Engineer: A tryptophan on a strand of our target, the superinfection exclusion protein from Pseudomonadota, lies beneath the CDR2 loop of a designed nanobody.

The target sequence is: MSALQVWWIPQVPMKAFTVPVASIEEAKKILTVLAAYDLFQYENNVKPDYCNAGGLSEYVDDAGEGEPGWVDWYDEEGRDIDDLMREEA

The starting nanobody is: EVQLVESGGGLVQPGGSLTLSCAASGFSLSDDTMAWYRQAPGKKRELVAGIYGGTHKDYMDSVKGRFTISRDNAKNSVYLQMNSLRAEDTAVYYCATEIEGEFYDEDVWGQGTLVTVSS

The two are predicted to dock like this:
Amino acid sequence: MSALQVWWIPQVPMKAFTVPVASIEEAKKILTVLAAYDLFQYENNVKPDYCNAGGLSEYVDDAGEGEPGWVDWYDEEGRDIDDLMREEA
Amino acid sequence: EVQLVESGGGLVQPGGSLTLSCAASGFSLSDDTMAWYRQAPGKKRELVAGIYGGTHKDYMDSVKGRFTISRDNAKNSVYLQMNSLRAEDTAVYYCATEIEGEFYDEDVWGQGTLVTVSS
């Protein structure tokens, strides 16, 4: 089973931080909380207007040229985590 | 000295294509976050495309399928391929990254390159 992690950038082009997750459902919850927290901070003048980004990565044995690494996660139909979350909204 | 320098802007007709380049000097791009922003007259600067970590690429909705961001670490450069250009793509385009400073991380921005889409 491939390892999964959420990555999040509160303001592009900051470096992302990552959160390991055990499941797609956990990833959805974490991404939702991170987005909501960014908005809460903005609405309460904790931070200025922002451009965030986030997603889900999986660790694979061959992320290119036979080197292991993190790549974007996609389901069997080619949808990424944003696609799945948009369908459930 | 740490710099990002954009190039490749110009005047193009609707439906045309341009390739923007962003060359870094004074630091190595490696797997850092790189982004293209644009700003049209009288509007706020907006994120156009980003390349994050390994191979993750993100695009604003209005440019998906038309623009492609890419990175060439051997040339220490990031590119924005812009196809099917429209009048609303007219803007100054900036590339940006964050680098690790001695006390805090710092944003590095280029000077911008003008793209004008006009018939």

How do they meet?

Analyst: The structures and outcomes are computed, not measured, and reflect how a prediction model judges each interface. Numbering runs sequentially along each chain, with no antibody scheme.

That tryptophan is target Trp7, and the binder's Tyr52 and His56 lie against it. Binder Thr33, Tyr37 and Glu98 hydrogen-bond to the backbone of a target loop spanning Gln11 to Lys15. Each variant is compared with the parent, the best design so far.

Engineer: What happens with H56F/A96L, in CDR2 and CDR3?

Analyst: It comes out behind in the prediction. In the parent, His56 rests on target Trp7 and hydrogen-bonds to Asp72, while Ala96 grazes target Pro13. The variant cannot be placed reliably. Phenylalanine cannot make that hydrogen bond and leucine needs more room, so either swap could be responsible.

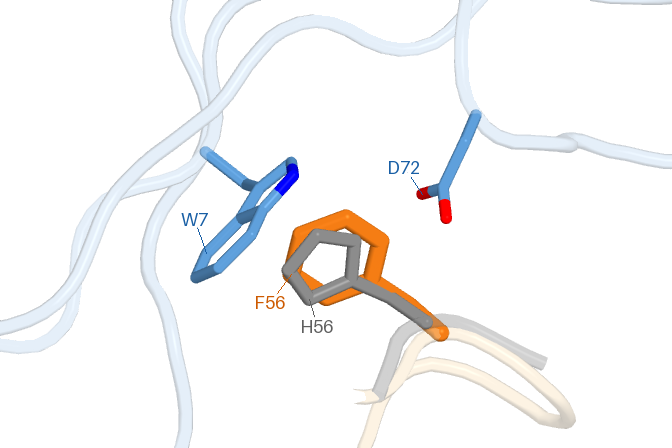
H56F laid onto the parent's pose, with the old side chain gray, the new one orange, and target Trp7 and Asp72 blue. These views use one predicted model apiece and draw its polar contacts as dashes; the text counts only contacts that most of the models share.

Engineer: And G53H, in CDR2?

Analyst: That is a predicted gain, and it becomes the parent. Glycine makes no lasting contact, whereas histidine lies against target Trp7 and hydrogen-bonds to Gln5 and Ser57. A ring with polar nitrogens seems well suited to an aromatic surface bordered by polar side chains.

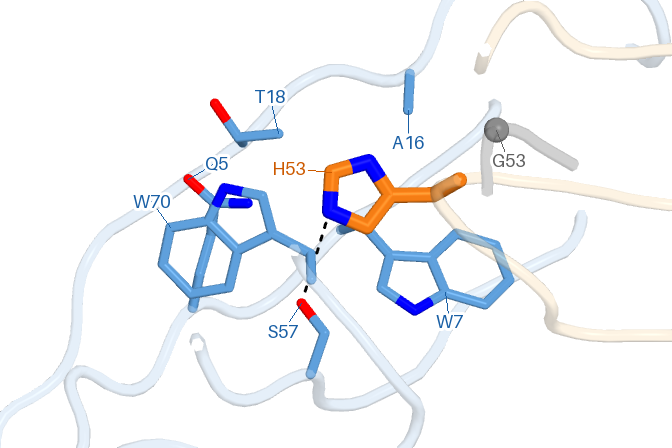
G53H with target Gln5, Trp7, Ser57 and Trp70.

Engineer: What about I99N, in CDR3?

Analyst: The prediction is level, so the parent stays. Neither the hydrophobic isoleucine nor the polar asparagine holds on to the target. Neighboring binder Glu98 gains a backbone hydrogen bond to target Lys15, without evident benefit.

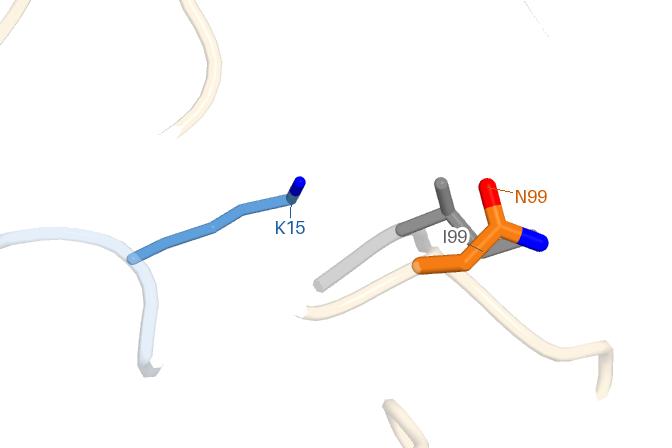
I99N with target Lys15.

Engineer: How does T33M fare in CDR1?

Analyst: It gives a predicted loss. Thr33 sits against target Ile9 and Pro13 and hydrogen-bonds to the backbone of Met14. Methionine is longer and has no hydroxyl, which probably spoils that fit, though the variant's placement is too uncertain to show it.

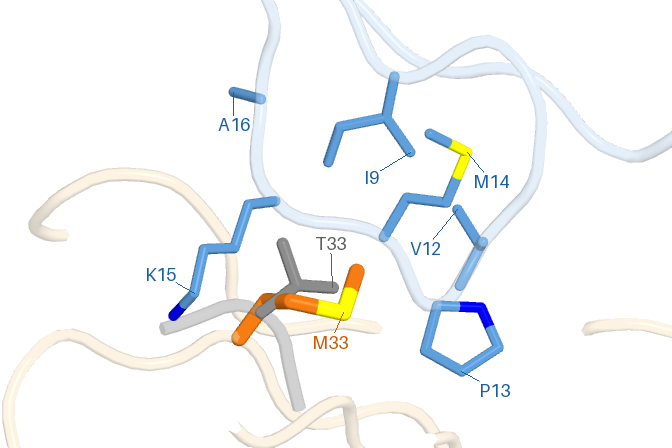
T33M with target Ile9, Pro13 and Met14.

Engineer: What does H56R do in CDR2?

Analyst: It falls behind the parent in the prediction. Arginine still lies against target Trp7 and Asp72 and adds salt bridges to Asp80 and Asp82, but the hydrogen bond to Asp72 disappears. The compact ring and its hydrogen bond appear to be worth more than the added charge pairs.

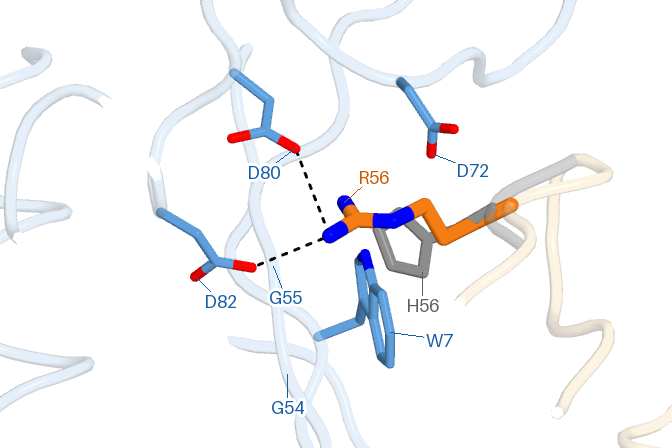
H56R with target Trp7, Asp72, Asp80 and Asp82.

Engineer: And H53G/D107E, across CDR2 and CDR3?

Analyst: The predicted loss is large, with no dependable bound arrangement. Returning to glycine removes the side chain that meets target Gln5, Trp7 and Ser57, while Asp107 only brushes target Pro13 in the parent. The earlier gain from G53H suggests that losing histidine contributes, but this pair cannot tell us each swap's share.

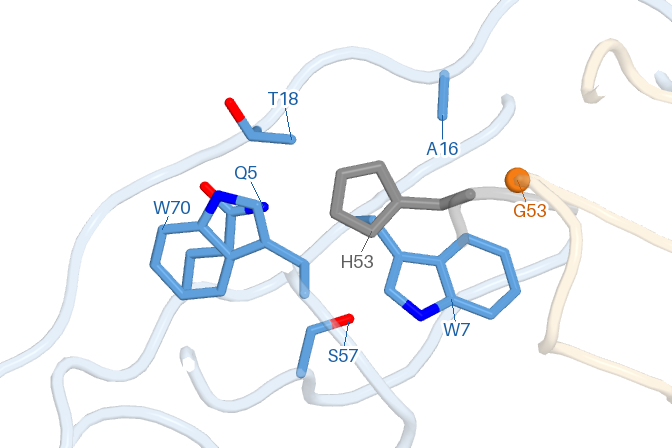
H53G with target Gln5, Trp7, Ser57 and Trp70.

Engineer: What comes of Y52T, in CDR2?

Analyst: It comes out far behind in the prediction. Tyr52 covers a hydrophobic patch formed by target Trp7, Ile9, Val12 and Ala53. With threonine, the nanobody finds no convincing position, presumably because such a short side chain cannot span the patch.

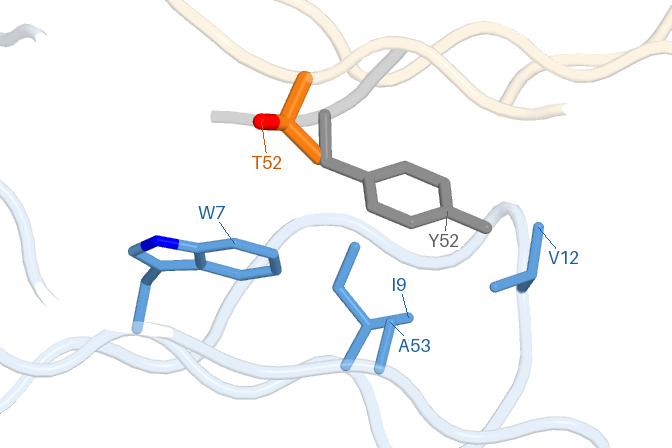
Y52T laid onto the parent's pose, with target Trp7, Ile9, Val12 and Ala53.

Engineer: How about A96F, at the base of CDR3?

Analyst: That brings a large predicted loss. Ala96 only just reaches target Pro13, but light contact need not mean spare room. The variant has no trustworthy pose, and a plausible reading is that the phenyl ring crowds the target loop or the binder's own residues.

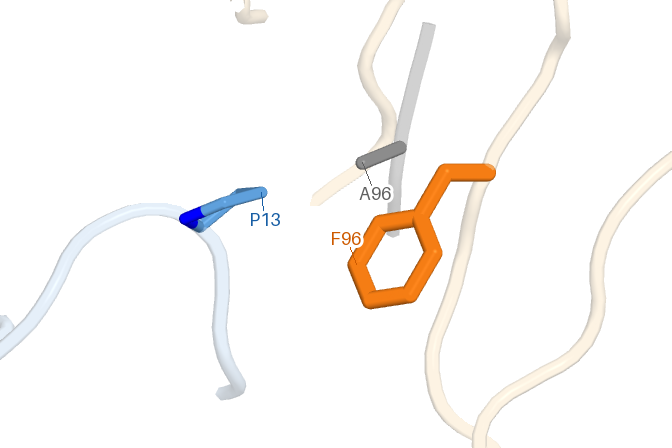
A96F with target Pro13.

Engineer: And T33Y, in CDR1?

Analyst: The prediction puts it far behind. Threonine's fit against target Ile9, Pro13 and the Met14 backbone gives way to an uncertain placement. Tyrosine has a hydroxyl too, but at the far end of a bulky ring. Together with T33M, this suggests a need for a short hydrogen-bonding side chain.

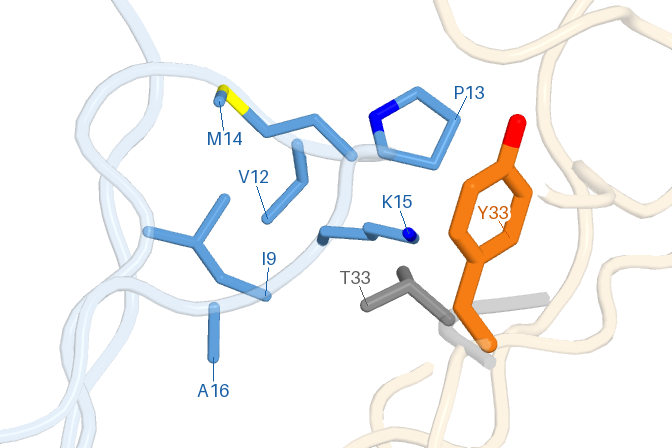
T33Y with target Ile9, Pro13 and Met14.

Engineer: What about its neighbor, with D32I?

Analyst: There is essentially no predicted change, and the swap is not kept. Isoleucine gives up the salt bridge to target Lys15, and binder Thr33 loses touch with target Ile9. That charge pair therefore seems dispensable, as salt bridges exposed to water often are.

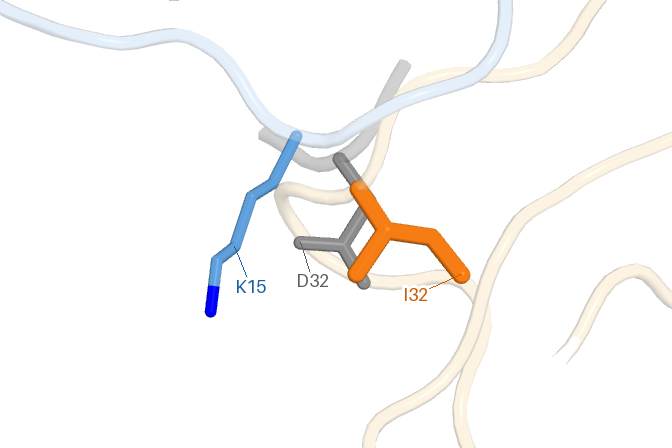
D32I with target Lys15.

Engineer: How does A35L do, at the end of CDR1?

Analyst: It shows a large predicted loss. Ala35 lightly touches target Val12, and the leucine variant has no reliable placement. Leucine would suit valine chemically, so lack of space is the likelier problem.

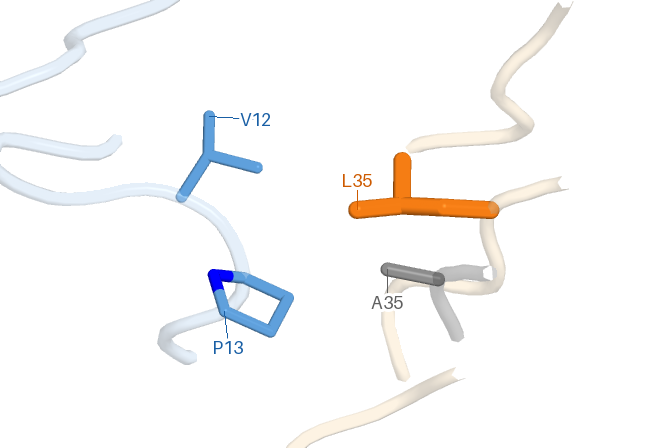
A35L with target Val12 and Pro13.

Engineer: And A96Y, in CDR3?

Analyst: It comes out behind in the prediction, though less severely than A96F. A ring again replaces the methyl group beside target Pro13, and again the pose is uncertain. Crowding could account for both losses, but the contacts do not explain why tyrosine costs less.

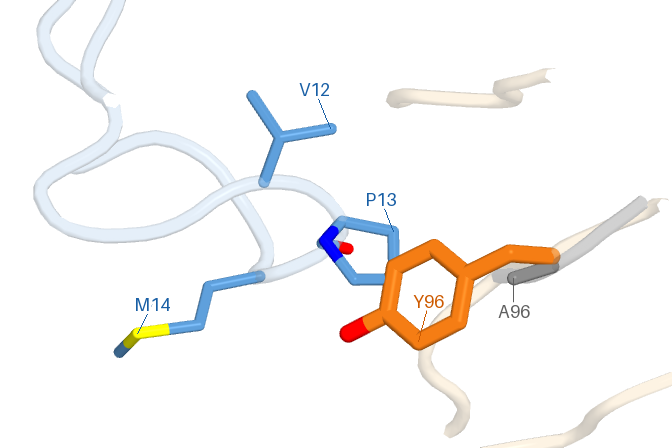
A96Y laid onto the parent's pose, with target Val12, Pro13 and Met14.

Engineer: What happens with G54A/D107E, in CDR2 and CDR3?

Analyst: The pair comes out ahead in the prediction, and both swaps enter the parent. Gly54 hardly reaches target Trp70, whereas alanine settles against Trp70 and Val71. Binder residue 107 skims target Pro13 with either acid. The added methyl group on a hydrophobic surface is the more visible explanation, but neither swap is tested alone.

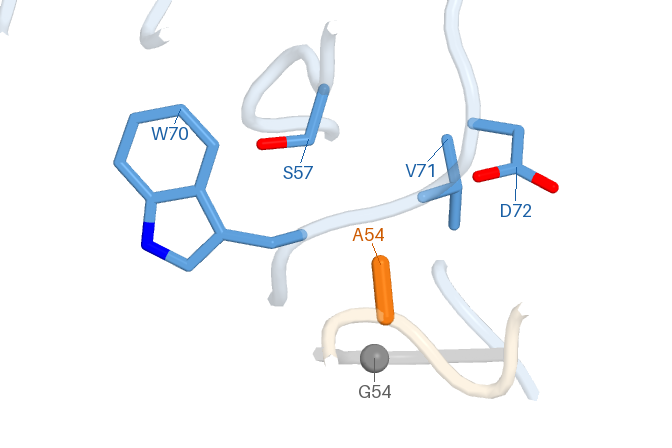
G54A with target Trp70 and Val71.

Engineer: And Y52F/D105Y, in those same loops?

Analyst: It is a predicted tie, so the parent stands. Phenylalanine covers target Trp7, Ile9, Val12 and Ala53 just as tyrosine does, and binder residue 105 remains at the fringe of target Lys15. Binder Tyr37 loses its hydrogen bond to target Gln11. The ring at 52 seems to matter more than its hydroxyl, although the two swaps could offset each other.

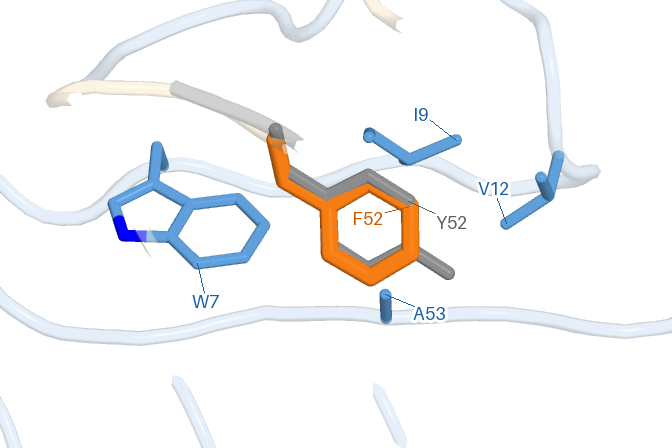
Y52F with target Trp7, Ile9, Val12 and Ala53.

Engineer: What does A96W do in CDR3?

Analyst: It lands far behind in the prediction. In this parent, Ala96 sits snugly against target Pro13, and tryptophan leaves no credible pose. Every larger residue tried here belongs to a losing variant, which points to a tight space.

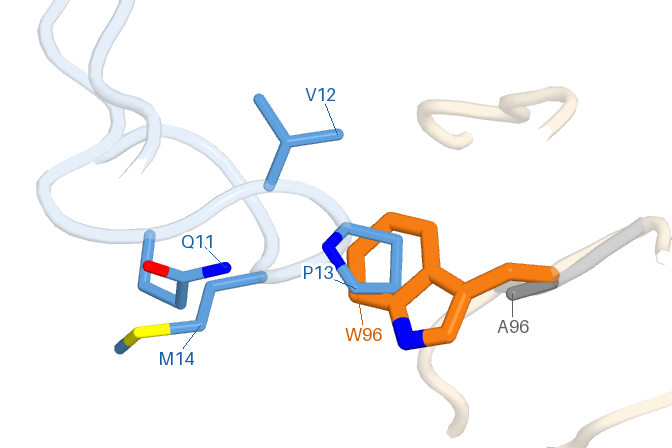
A96W laid onto the parent's pose, with target Gln11, Val12, Pro13 and Met14.

Engineer: How about S28T, in CDR1?

Analyst: The prediction is about even, and serine stays. Neither small polar residue makes a steady contact with the target. Binder Ala54 loses its contact with target Trp70, at no apparent cost.

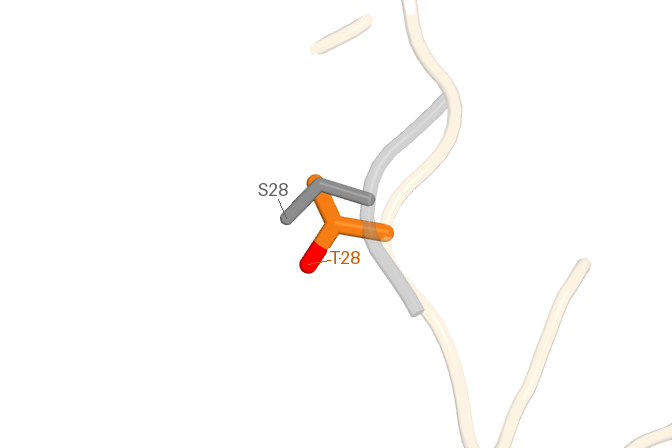
S28T, with no target residue close enough to draw.

Engineer: And T55N, in CDR2?

Analyst: That is a large predicted gain, and the variant becomes the parent. Neither threonine nor asparagine consistently touches the target, and binder His53 even loses its hydrogen bond to target Gln5, so the contacts do not explain it. Asparagine adopts turn conformations that threonine disfavors and might help shape CDR2, but that is conjecture.

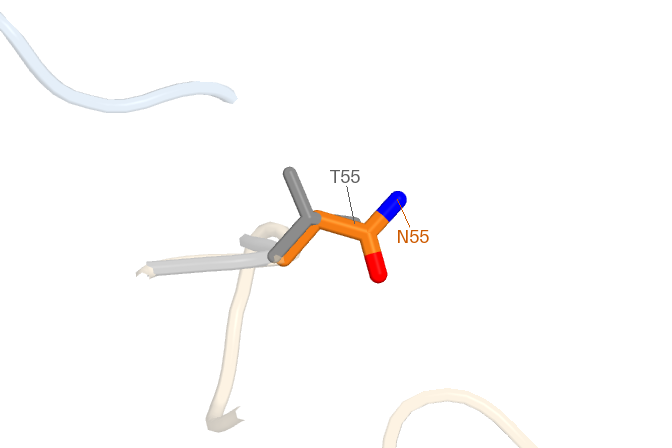
T55N, with no target residue near enough to show.

Engineer: What about D32E, in CDR1?

Analyst: It draws level in the prediction and is not carried forward. The longer acid keeps the salt bridge to target Lys15 but no longer nestles against it, and binder Glu98 loses its hydrogen bond to that lysine's backbone. As with D32I, the position appears tolerant.

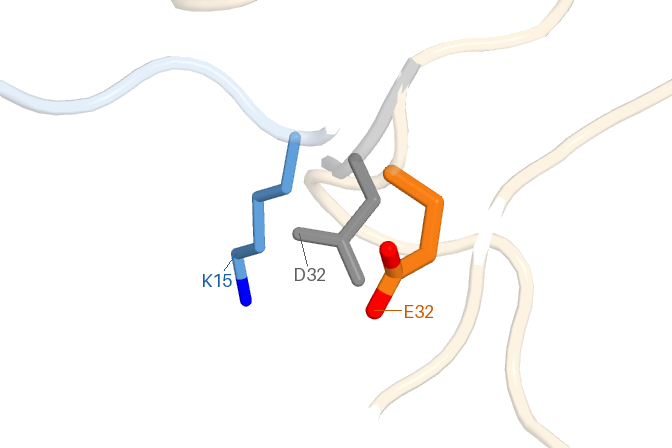
D32E with target Lys15.

Engineer: Which design is best overall?

Analyst: The one carrying G53H/G54A/T55N/D107E. It comes out far ahead of the start in the prediction, with a confidently modelled interface, though whether it really binds is unknown.

Its sequence is: EVQLVESGGGLVQPGGSLTLSCAASGFSLSDDTMAWYRQAPGKKRELVAGIYHANHKDYMDSVKGRFTISRDNAKNSVYLQMNSLRAEDTAVYYCATEIEGEFYDEEVWGQGTLVTVSS

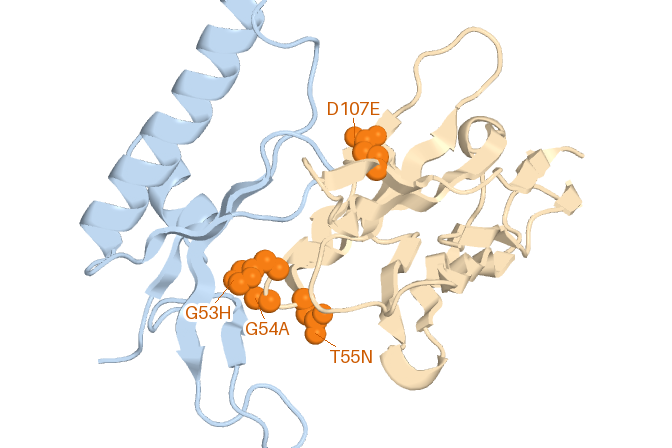
The whole final complex, with the target pale blue, the binder pale orange and the side chains that differ from the start as orange spheres.

Engineer: So what does this target want from a binder?

Analyst: The predictions favor a CDR2 that covers the surface around target Trp7. That means an aromatic ring at binder position 52 for the hydrophobic patch, and histidines at 53 and 56, which lie against Trp7 while hydrogen-bonding to target Ser57 and Asp72, respectively. Binder Ala54 fits against target Trp70 and Val71, though its gain is inseparable from D107E. Asparagine is strongly favored at 55 despite making no steady contact.

Along the target loop from Gln11 to Lys15, they favor small binder side chains: threonine at 33 to bond with the backbone, and alanine at 35 and 96. Binder Tyr37 and Glu98 also hold that loop, while framework Leu47 meets target Val12 and Cys51, and framework Lys44 pairs with target Asp49. No swap tests those four.

Binder positions 28, 32 and 99 tolerate the swaps tried without improving. The predictions argue against adding bulk at 33, 35 or 96, removing the ring at 52, or trading the close polar fit of His56 for extra salt bridges.